The target is a bacterial DUF1398 domain-containing protein, with this sequence: MFTLDQINDIHKRLGKQASLPEYLKALNAIGVENYYSFIADGHSEYFGKHNQKIVSPPTHKIFTIADKSSRKSMLKHLSLHEQGKTDYFEMSQGLADSGIEKWAFDTNKMTISYYDKQGHALLVEGIE

The starting binder is a nanobody (VHH): EVQLVESGGGLVQAGGSLRLSCVASGITFGGNVNAWYRQPPGNERDWVATIFIGFLRYADSVKGRFTVSRDNAKNTLYLQMNSLEPEDTATYYCWDSRNKIWGQGTLVTVSS

Folding the sequences together gives this model.
Amino acid sequence: MFTLDQINDIHKRLGKQASLPEYLKALNAIGVENYYSFIADGHSEYFGKHNQKIVSPPTHKIFTIADKSSRKSMLKHLSLHEQGKTDYFEMSQGLADSGIEKWAFDTNKMTISYYDKQGHALLVEGIE
Amino acid sequence: EVQLVESGGGLVQAGGSLRLSCVASGITFGGNVNAWYRQPPGNERDWVATIFIGFLRYADSVKGRFTVSRDNAKNTLYLQMNSLEPEDTATYYCWDSRNKIWGQGTLVTVSS
Repeated sequence: MFTLDQINDIHKRLGKQASLPEYLKALNAIGVENYYSFIADGHSEYFGKHNQKIVSPPTHKIFTIADKSSRKSMLKHLSLHEQGKTDYFEMSQGLADSGIEKWAFDTNKMTISYYDKQGHALLVEGIE
Repeated sequence: EVQLVESGGGLVQAGGSLRLSCVASGITFGGNVNAWYRQPPGNERDWVATIFIGFLRYADSVKGRFTVSRDNAKNTLYLQMNSLEPEDTATYYCWDSRNKIWGQGTLVTVSS
């Protein structure tokens, strides 16, 4: 079974090395199969076999997640952030306004997905 | 044939700024994990910054001074370097994880 300390150690150690595939492989190696980050407060949820679940604490104050989602609006906010026109909090507010509840890494499939409040994946991308 | 070509390096005085560009050909960036690395003279290649859809990460040594960004319509990755220090002297490389390729590098020299 994995622990929050092991996860945090991986974040510290591999956050400097930048390889997303290596980071996800390290999480998979300790048994983390899915990793969700919630837009509303920045907390994360880590899932493993046998219904193991670990929750990290919130990292910021609450954003309201819109009930209606928009893939177009989500992509706009992600693009603005990548262009350097918004910071992390501005992007997170934009994603919340676009109806995005969470994003998820799948460490087996090596994918990232962005979900609305109804569980619809509005974007799924391979991490290569 | 996929290529990454860096530009914008040069000689700059400490405290100055430079903006590096990395133009991709043969691919479209969207969704790729892209990064900047640097190799100081006589040293190993060190990670500088990473950009991936919705994620920007920085080495502690450059946090607050450097900004990575990407314009997918132009297939261009950028590194804005401010408050440059002599320790930032290095050859800077861009990286694309999807195709597992490096650029040729652009030299940045920061004089005191």

Residues are numbered sequentially along each chain, not by an antibody scheme. Nothing here was measured: every structure and outcome is a computed prediction.

The nanobody meets the target mainly through CDR2. Its Phe52 rests against target Leu20, Ile112 and Ile127, Ile53 against Tyr114, Leu123 and Glu125, and Phe55 against Trp103, Phe105 and Ile112. Binder Ile51 and framework Arg70 meet Glu82 on a target helix, the arginine through a salt bridge. Binder Val33 in CDR1 and Ser97 in CDR3 reach the target's C-terminal end, while framework Trp47 lies against target Gln17 and Ala18.

What does Ile51→Leu do in CDR2?

It is predicted to impair binding. Binder Ile51 sits against target Glu82, whereas the leucine variant cannot be placed reliably on the target. The two side chains are the same size, so the position of the branch may matter.

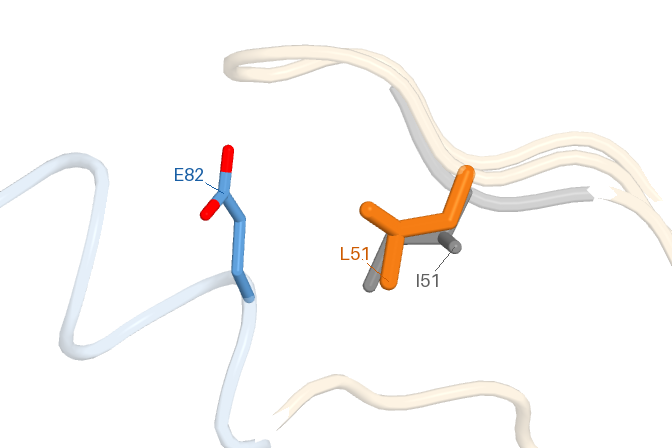
Ile51→Leu beside target Glu82, with the old side chain in gray, the new one in orange and target residues in blue. In every panel, a dashed line is a polar contact in that particular model; the text follows the consensus of the predictions, so the two can differ.

How does Gly54→Asn fare, in the same loop?

Predicted affinity is much higher. The glycine only grazes the target, but asparagine reaches target Leu78 and Met91 and hydrogen-bonds to Tyr114, probably filling an empty space. Binder Arg57 gains a hydrogen bond to the backbone of target Gly15, while binder Ile53 loses its backbone bonds to Glu82 and Tyr114. This becomes the best design so far.

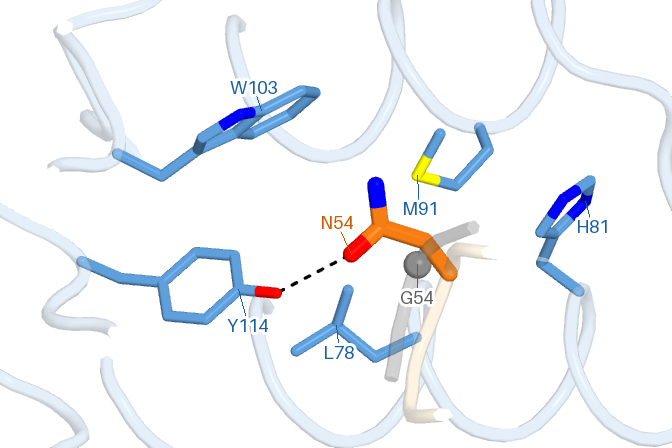
Gly54→Asn among target Leu78, His81, Met91, Trp103 and Tyr114.

What comes of Ser97→Asn in CDR3?

The modelled interaction gets stronger, and Asn97 is carried forward. Serine hydrogen-bonds to the backbone of target Glu128, while asparagine lies against that residue instead. Binder Val33 picks up target Pro21, but the binder's Trp47 loses target Gln17 and its Arg57 loses the bond to Gly15. These exchanges do not clearly explain the gain.

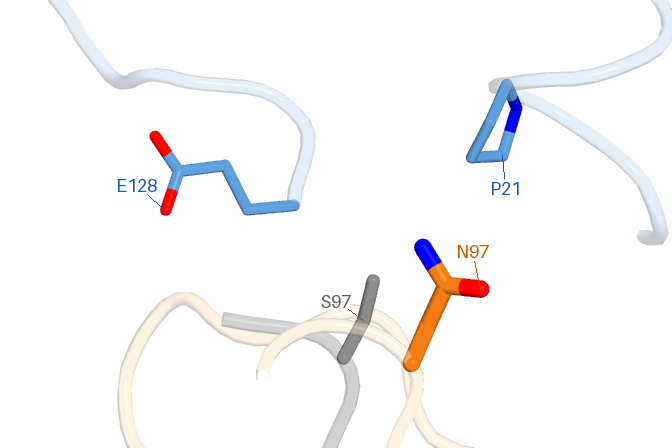
Ser97→Asn near target Pro21 and Glu128.

What happens with Asn32→Pro, Thr50→Ser and Arg57→Met together?

The variant ranks far lower and has no dependable pose. Binder Asn32 only brushes target Glu128, and Thr50 and Arg57 have no consistent contact, so lost contacts explain little. Proline could distort CDR1, but this trial cannot separate the replacements.

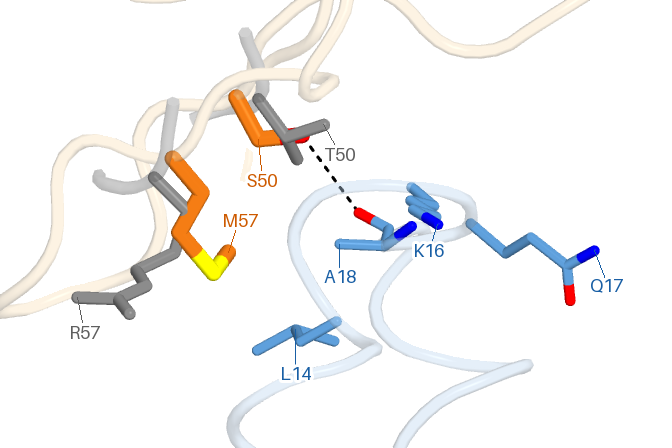
Arg57→Met and Thr50→Ser near target Leu14, Lys16, Gln17 and Ala18.

How about Phe55→Tyr with Arg57→Ser?

This is a much poorer predicted binder, with no settled position on the target. Binder Phe55 lies against target Trp103, Phe105 and Ile112, a nonpolar patch that may have no room or partner for a hydroxyl. Arg57 has no regular contact to lose, though its replacement could still contribute.

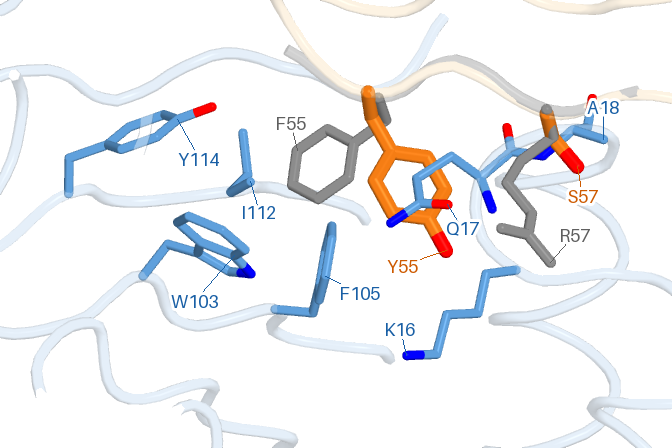
Phe55→Tyr and Arg57→Ser, laid onto the earlier design's pose, near target Gln17, Trp103, Phe105 and Ile112.

What is the effect of Ile53→Val in CDR2?

Predicted affinity is lower. Valine keeps isoleucine's contacts with target Leu78 and Tyr114 but here misses Glu125, while binder Trp47 regains target Gln17. With one carbon fewer, valine probably fills the site less well.

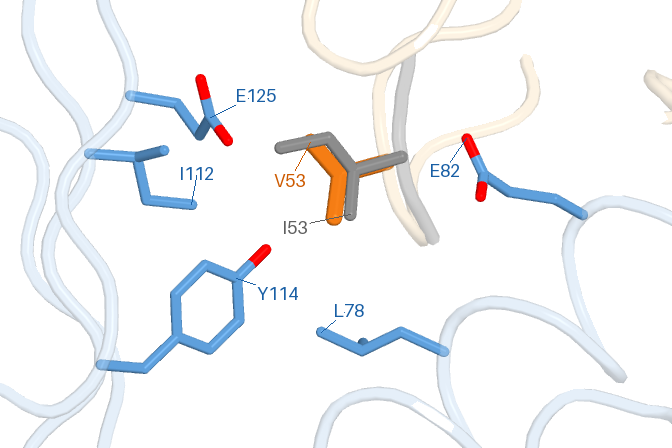
Ile53→Val beside target Leu78, Tyr114 and Glu125.

Where do Asn54→Tyr, Phe55→Asp and Arg98→Trp lead?

The modelled interaction gets much weaker, and the binder's placement becomes uncertain. The replacements remove the amide that bonds to target Tyr114, put a charge where a ring met Trp103 and Phe105, and give up the salt bridge from CDR3 to target Glu128. Any of these could be costly.

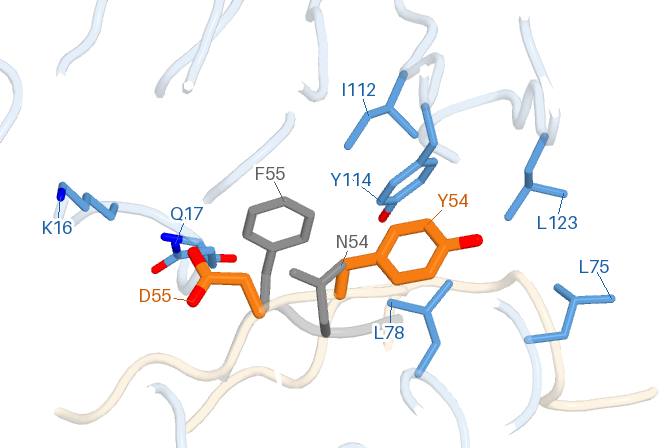
Asn54→Tyr and Phe55→Asp, laid onto the earlier design's pose, near target Leu78, Ile112 and Tyr114.

What do Phe55→Ile and Arg98→Lys do together?

They are predicted to improve binding, and both enter the best design so far. Isoleucine keeps target Trp103, Phe105 and Ile112 and adds Leu20, suggesting that this patch does not require a ring. Lysine preserves the salt bridge to target Glu128. Binder Trp47 also gains target Lys16 and Gln17, and binder Asn54 now packs against Tyr114. Neither replacement can be credited alone.

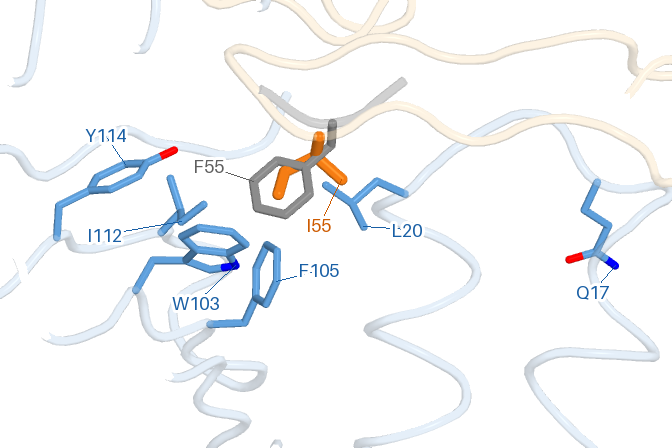
Phe55→Ile among target Leu20, Trp103, Phe105 and Ile112.

How does the pair Thr50→Ser and Ile55→Tyr compare?

It ranks far lower. Serine touches target Ser19 as threonine does, but tyrosine keeps only Leu20 and Phe105, losing Trp103 and Ile112. That points toward the tyrosine, as in the earlier trial with Tyr55, although neither tests it alone.

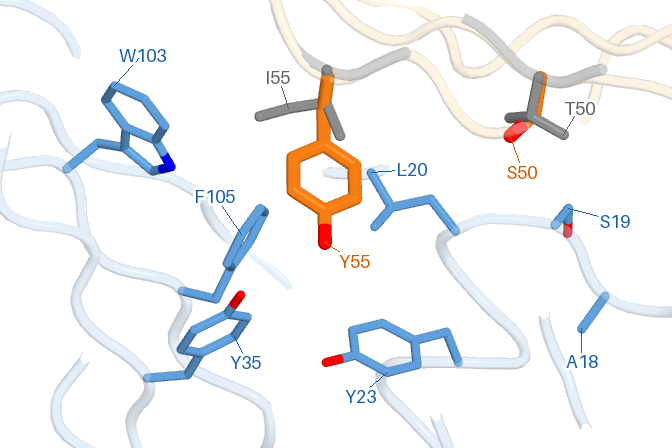
Ile55→Tyr and Thr50→Ser near target Ser19, Leu20, Trp103 and Phe105.

What does Asn54→Tyr do on its own?

Predicted affinity drops sharply, and no trustworthy pose emerges. Asparagine fits against target Leu78, Met91 and Tyr114 and hydrogen-bonds to the last. The space that glycine left open is probably too small for an aromatic ring.

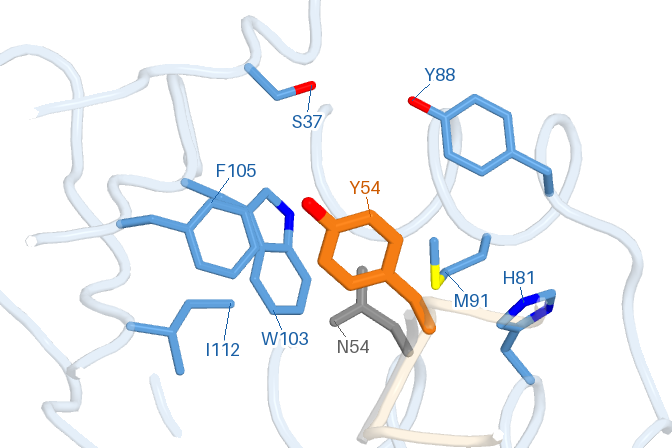
Asn54→Tyr near target His81, Tyr88, Met91 and Trp103.

What follows from Val33→Leu, Phe52→Leu and Ile53→Val?

Predicted binding is about unchanged, so none is adopted here. Leu33 keeps target Pro21 and gains Leu20, giving up Ile127 and Glu128, including a backbone hydrogen bond. Leu52 and Val53 retain their predecessors' partners, this time including Glu125. Binder Asn97 shifts from target Glu128 to a hydrogen bond with the Ile127 backbone, and binder Lys98 loses its salt bridge. Gains and losses may be cancelling.

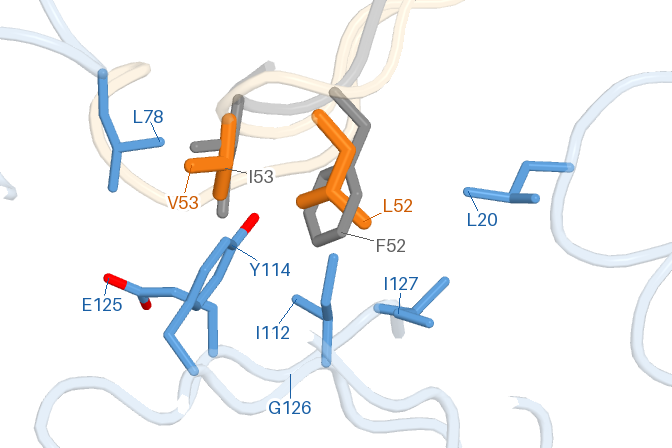
Ile53→Val and Phe52→Leu near target Leu20, Leu78, Ile112, Tyr114 and Ile127.

How does Gly31→Leu turn out in CDR1?

The variant is a poorer predicted binder. Glycine only skims target Gly126, whereas leucine reaches Glu125. A nonpolar side chain may gain little beside a carboxylate, and the loop may need glycine's flexibility.

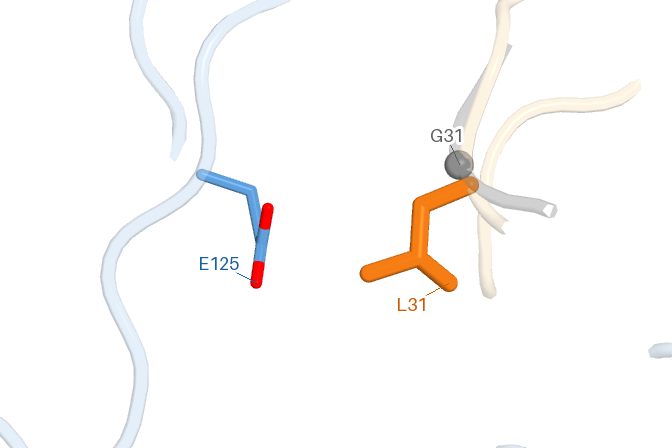
Gly31→Leu beside target Glu125.

And Ile51→Val?

The modelled interaction is much weaker. Valine scarcely reaches target Glu82, which isoleucine rests against. Since leucine also ranks lower, the position appears to need both isoleucine's length and its shape.

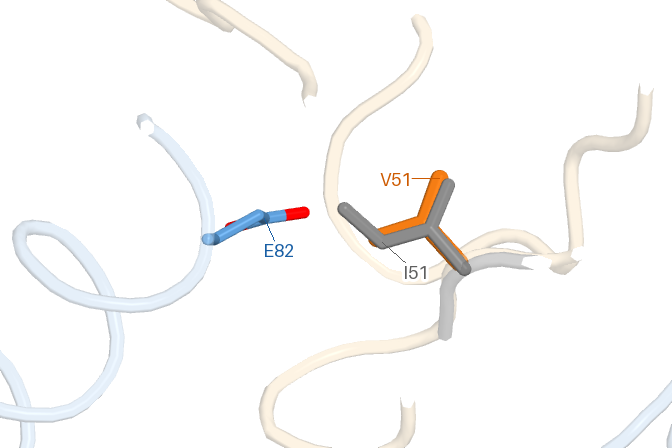
Ile51→Val beside target Glu82.

What about Phe29→Leu, Val33→Leu and Phe52→Leu?

Predicted affinity is higher, and all three join the best design so far. Leu33 again moves onto target Leu20 and Pro21, and Leu52 keeps Leu20, Ile112 and Ile127. Binder Asn97 again bonds to the Ile127 backbone as it and Lys98 leave target Glu128. CDR1 position 29 has no lasting contact before or after. The advantage over the earlier trial with Leu33 and Leu52 could come from keeping Ile53, from Leu29, or from both.

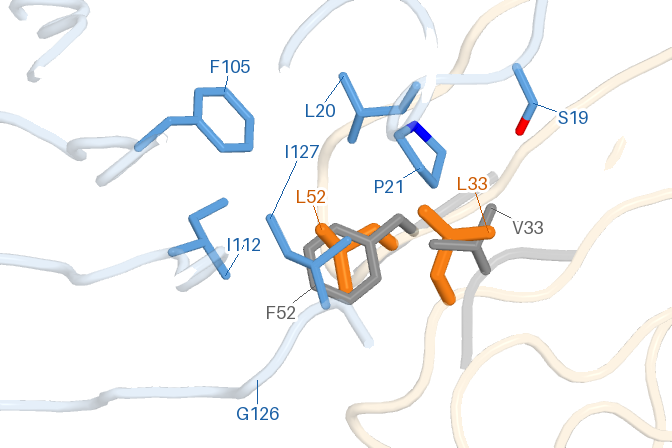
Phe52→Leu and Val33→Leu near target Leu20, Pro21, Ile112 and Ile127.

What is the result of Ile51→Tyr?

It is predicted to impair binding severely, leaving no reliable pose. A large ring probably cannot fit where isoleucine meets target Glu82, or else disturbs the base of CDR2.

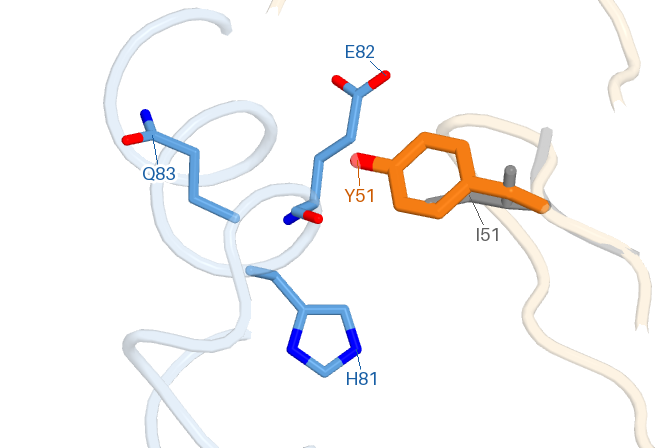
Ile51→Tyr, laid onto the earlier design's pose, beside target His81, Glu82 and Gln83.

How do Ile51→Trp and Asn97→Asp fare?

The variant ranks far lower, and its position on the target is unresolved. Tryptophan is bulkier still than tyrosine beside target Glu82. Aspartate cannot donate a side-chain hydrogen bond to the target's Ile127 backbone as asparagine can, and it brings negative charge near Glu128. Either could be responsible.

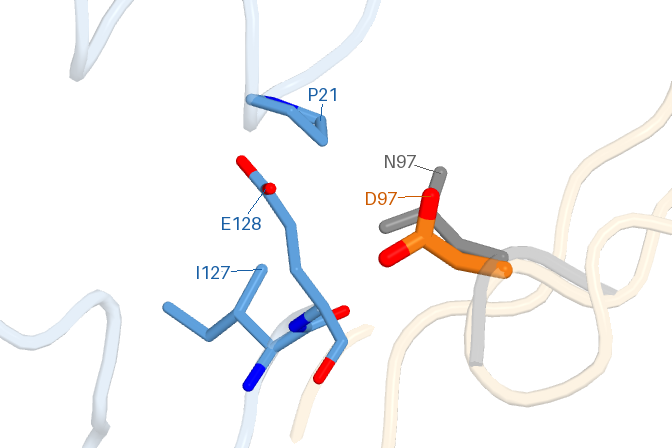
Asn97→Asp, laid onto the earlier design's pose, near target Pro21, Ile127 and Glu128.

What does Leu33→Phe bring to CDR1?

Predicted affinity falls. Phenylalanine keeps target Pro21 but trades Leu20 for Ile127. Binder Asn32 gains target Gly126 and Ile127, and binder Asp71 gains Gln83, while hydrogen bonds from binder Thr50 to Ser19 and binder Asn72 to Glu82 disappear. The larger ring may nudge the whole binder aside.

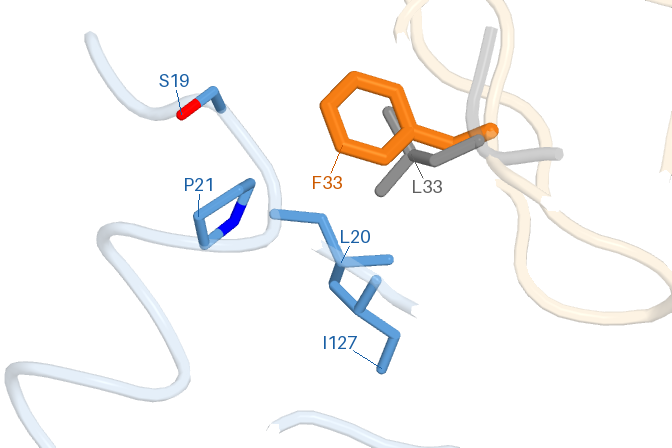
Leu33→Phe among target Ser19, Leu20, Pro21 and Ile127.

And Leu33→Ala?

This is a far poorer predicted binder. Alanine loses target Leu20 and Pro21 and only grazes Ile127, which binder Asn32 now contacts. A methyl group seems too small to cover this nonpolar spot.

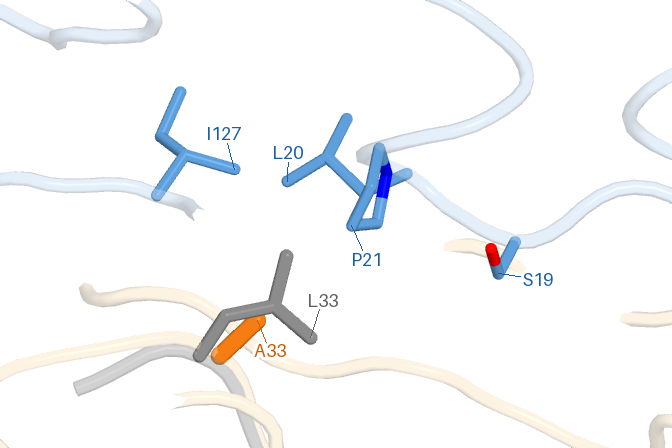
Leu33→Ala among target Ser19, Leu20, Pro21 and Ile127.

What happens with Ile53→Asp?

The modelled interaction gets far weaker, with no convincing pose. Isoleucine lies against target Leu78, Tyr114 and Glu125. Aspartate would probably bury a charge against the first two and be repelled by the third.

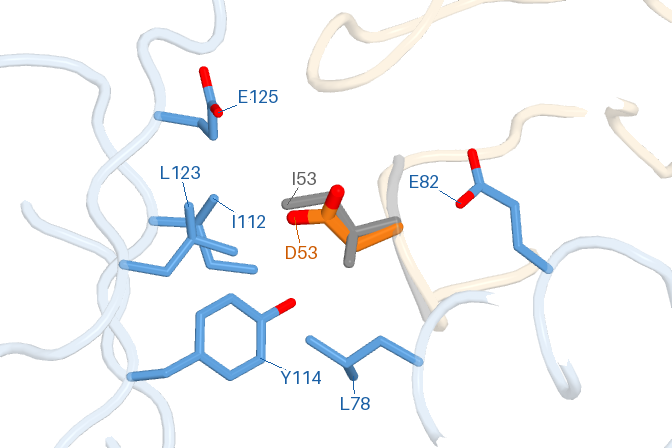
Ile53→Asp, laid onto the earlier design's pose, near target Leu78, Glu82, Tyr114 and Glu125.

Which design is best overall?

It carries Phe29→Leu, Val33→Leu, Phe52→Leu, Gly54→Asn, Phe55→Ile, Ser97→Asn and Arg98→Lys. It ranks far above the start, and its interface is predicted with confidence.

Its sequence is: EVQLVESGGGLVQAGGSLRLSCVASGITLGGNLNAWYRQPPGNERDWVATILINILRYADSVKGRFTVSRDNAKNTLYLQMNSLEPEDTATYYCWDNKNKIWGQGTLVTVSS

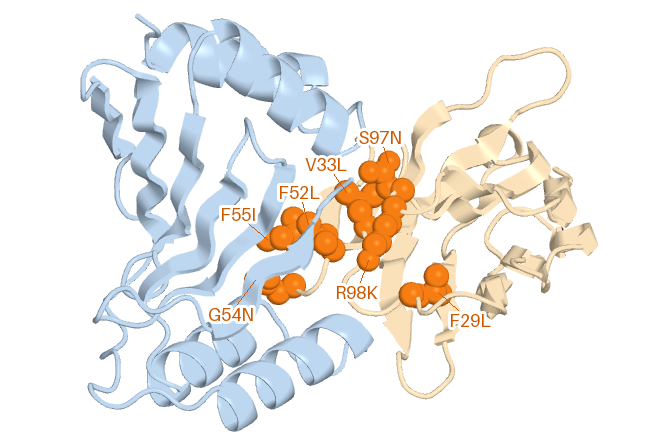
The final complex, with the target in pale blue, the binder in pale orange and side chains that differ from the start as orange spheres.

What does this target want from a binder?

The predictions favor a closely fitted, mostly nonpolar CDR2. They prefer isoleucine at binder position 51, against target Glu82, and at 53, against Leu78, Tyr114 and Glu125. Asparagine at 54, reaching Leu78 and Met91 and hydrogen-bonding to Tyr114, gives the largest predicted gain of any single replacement. Binder Leu52 and Ile55 cover the patch formed by target Leu20, Trp103, Phe105, Ile112 and Ile127, though each was adopted alongside other replacements.

Outside CDR2, the predictions favor a medium-sized nonpolar residue at 33, over target Leu20 and Pro21, glycine over leucine at 31, and asparagine at 97 near the target's C-terminus. Binder Arg70 and Asn72 hold target Glu82, and Trp47, Thr50, Arg57 and Asp60 line the target's stretch from Leu14 to Ser19, but none of these is tested alone.

The predictions disfavor every substitute tried at 51, valine or aspartate at 53, tyrosine at 54, and alanine or phenylalanine at 33. Tyrosine or aspartate at 55 also looks best avoided, although both appear only in combinations.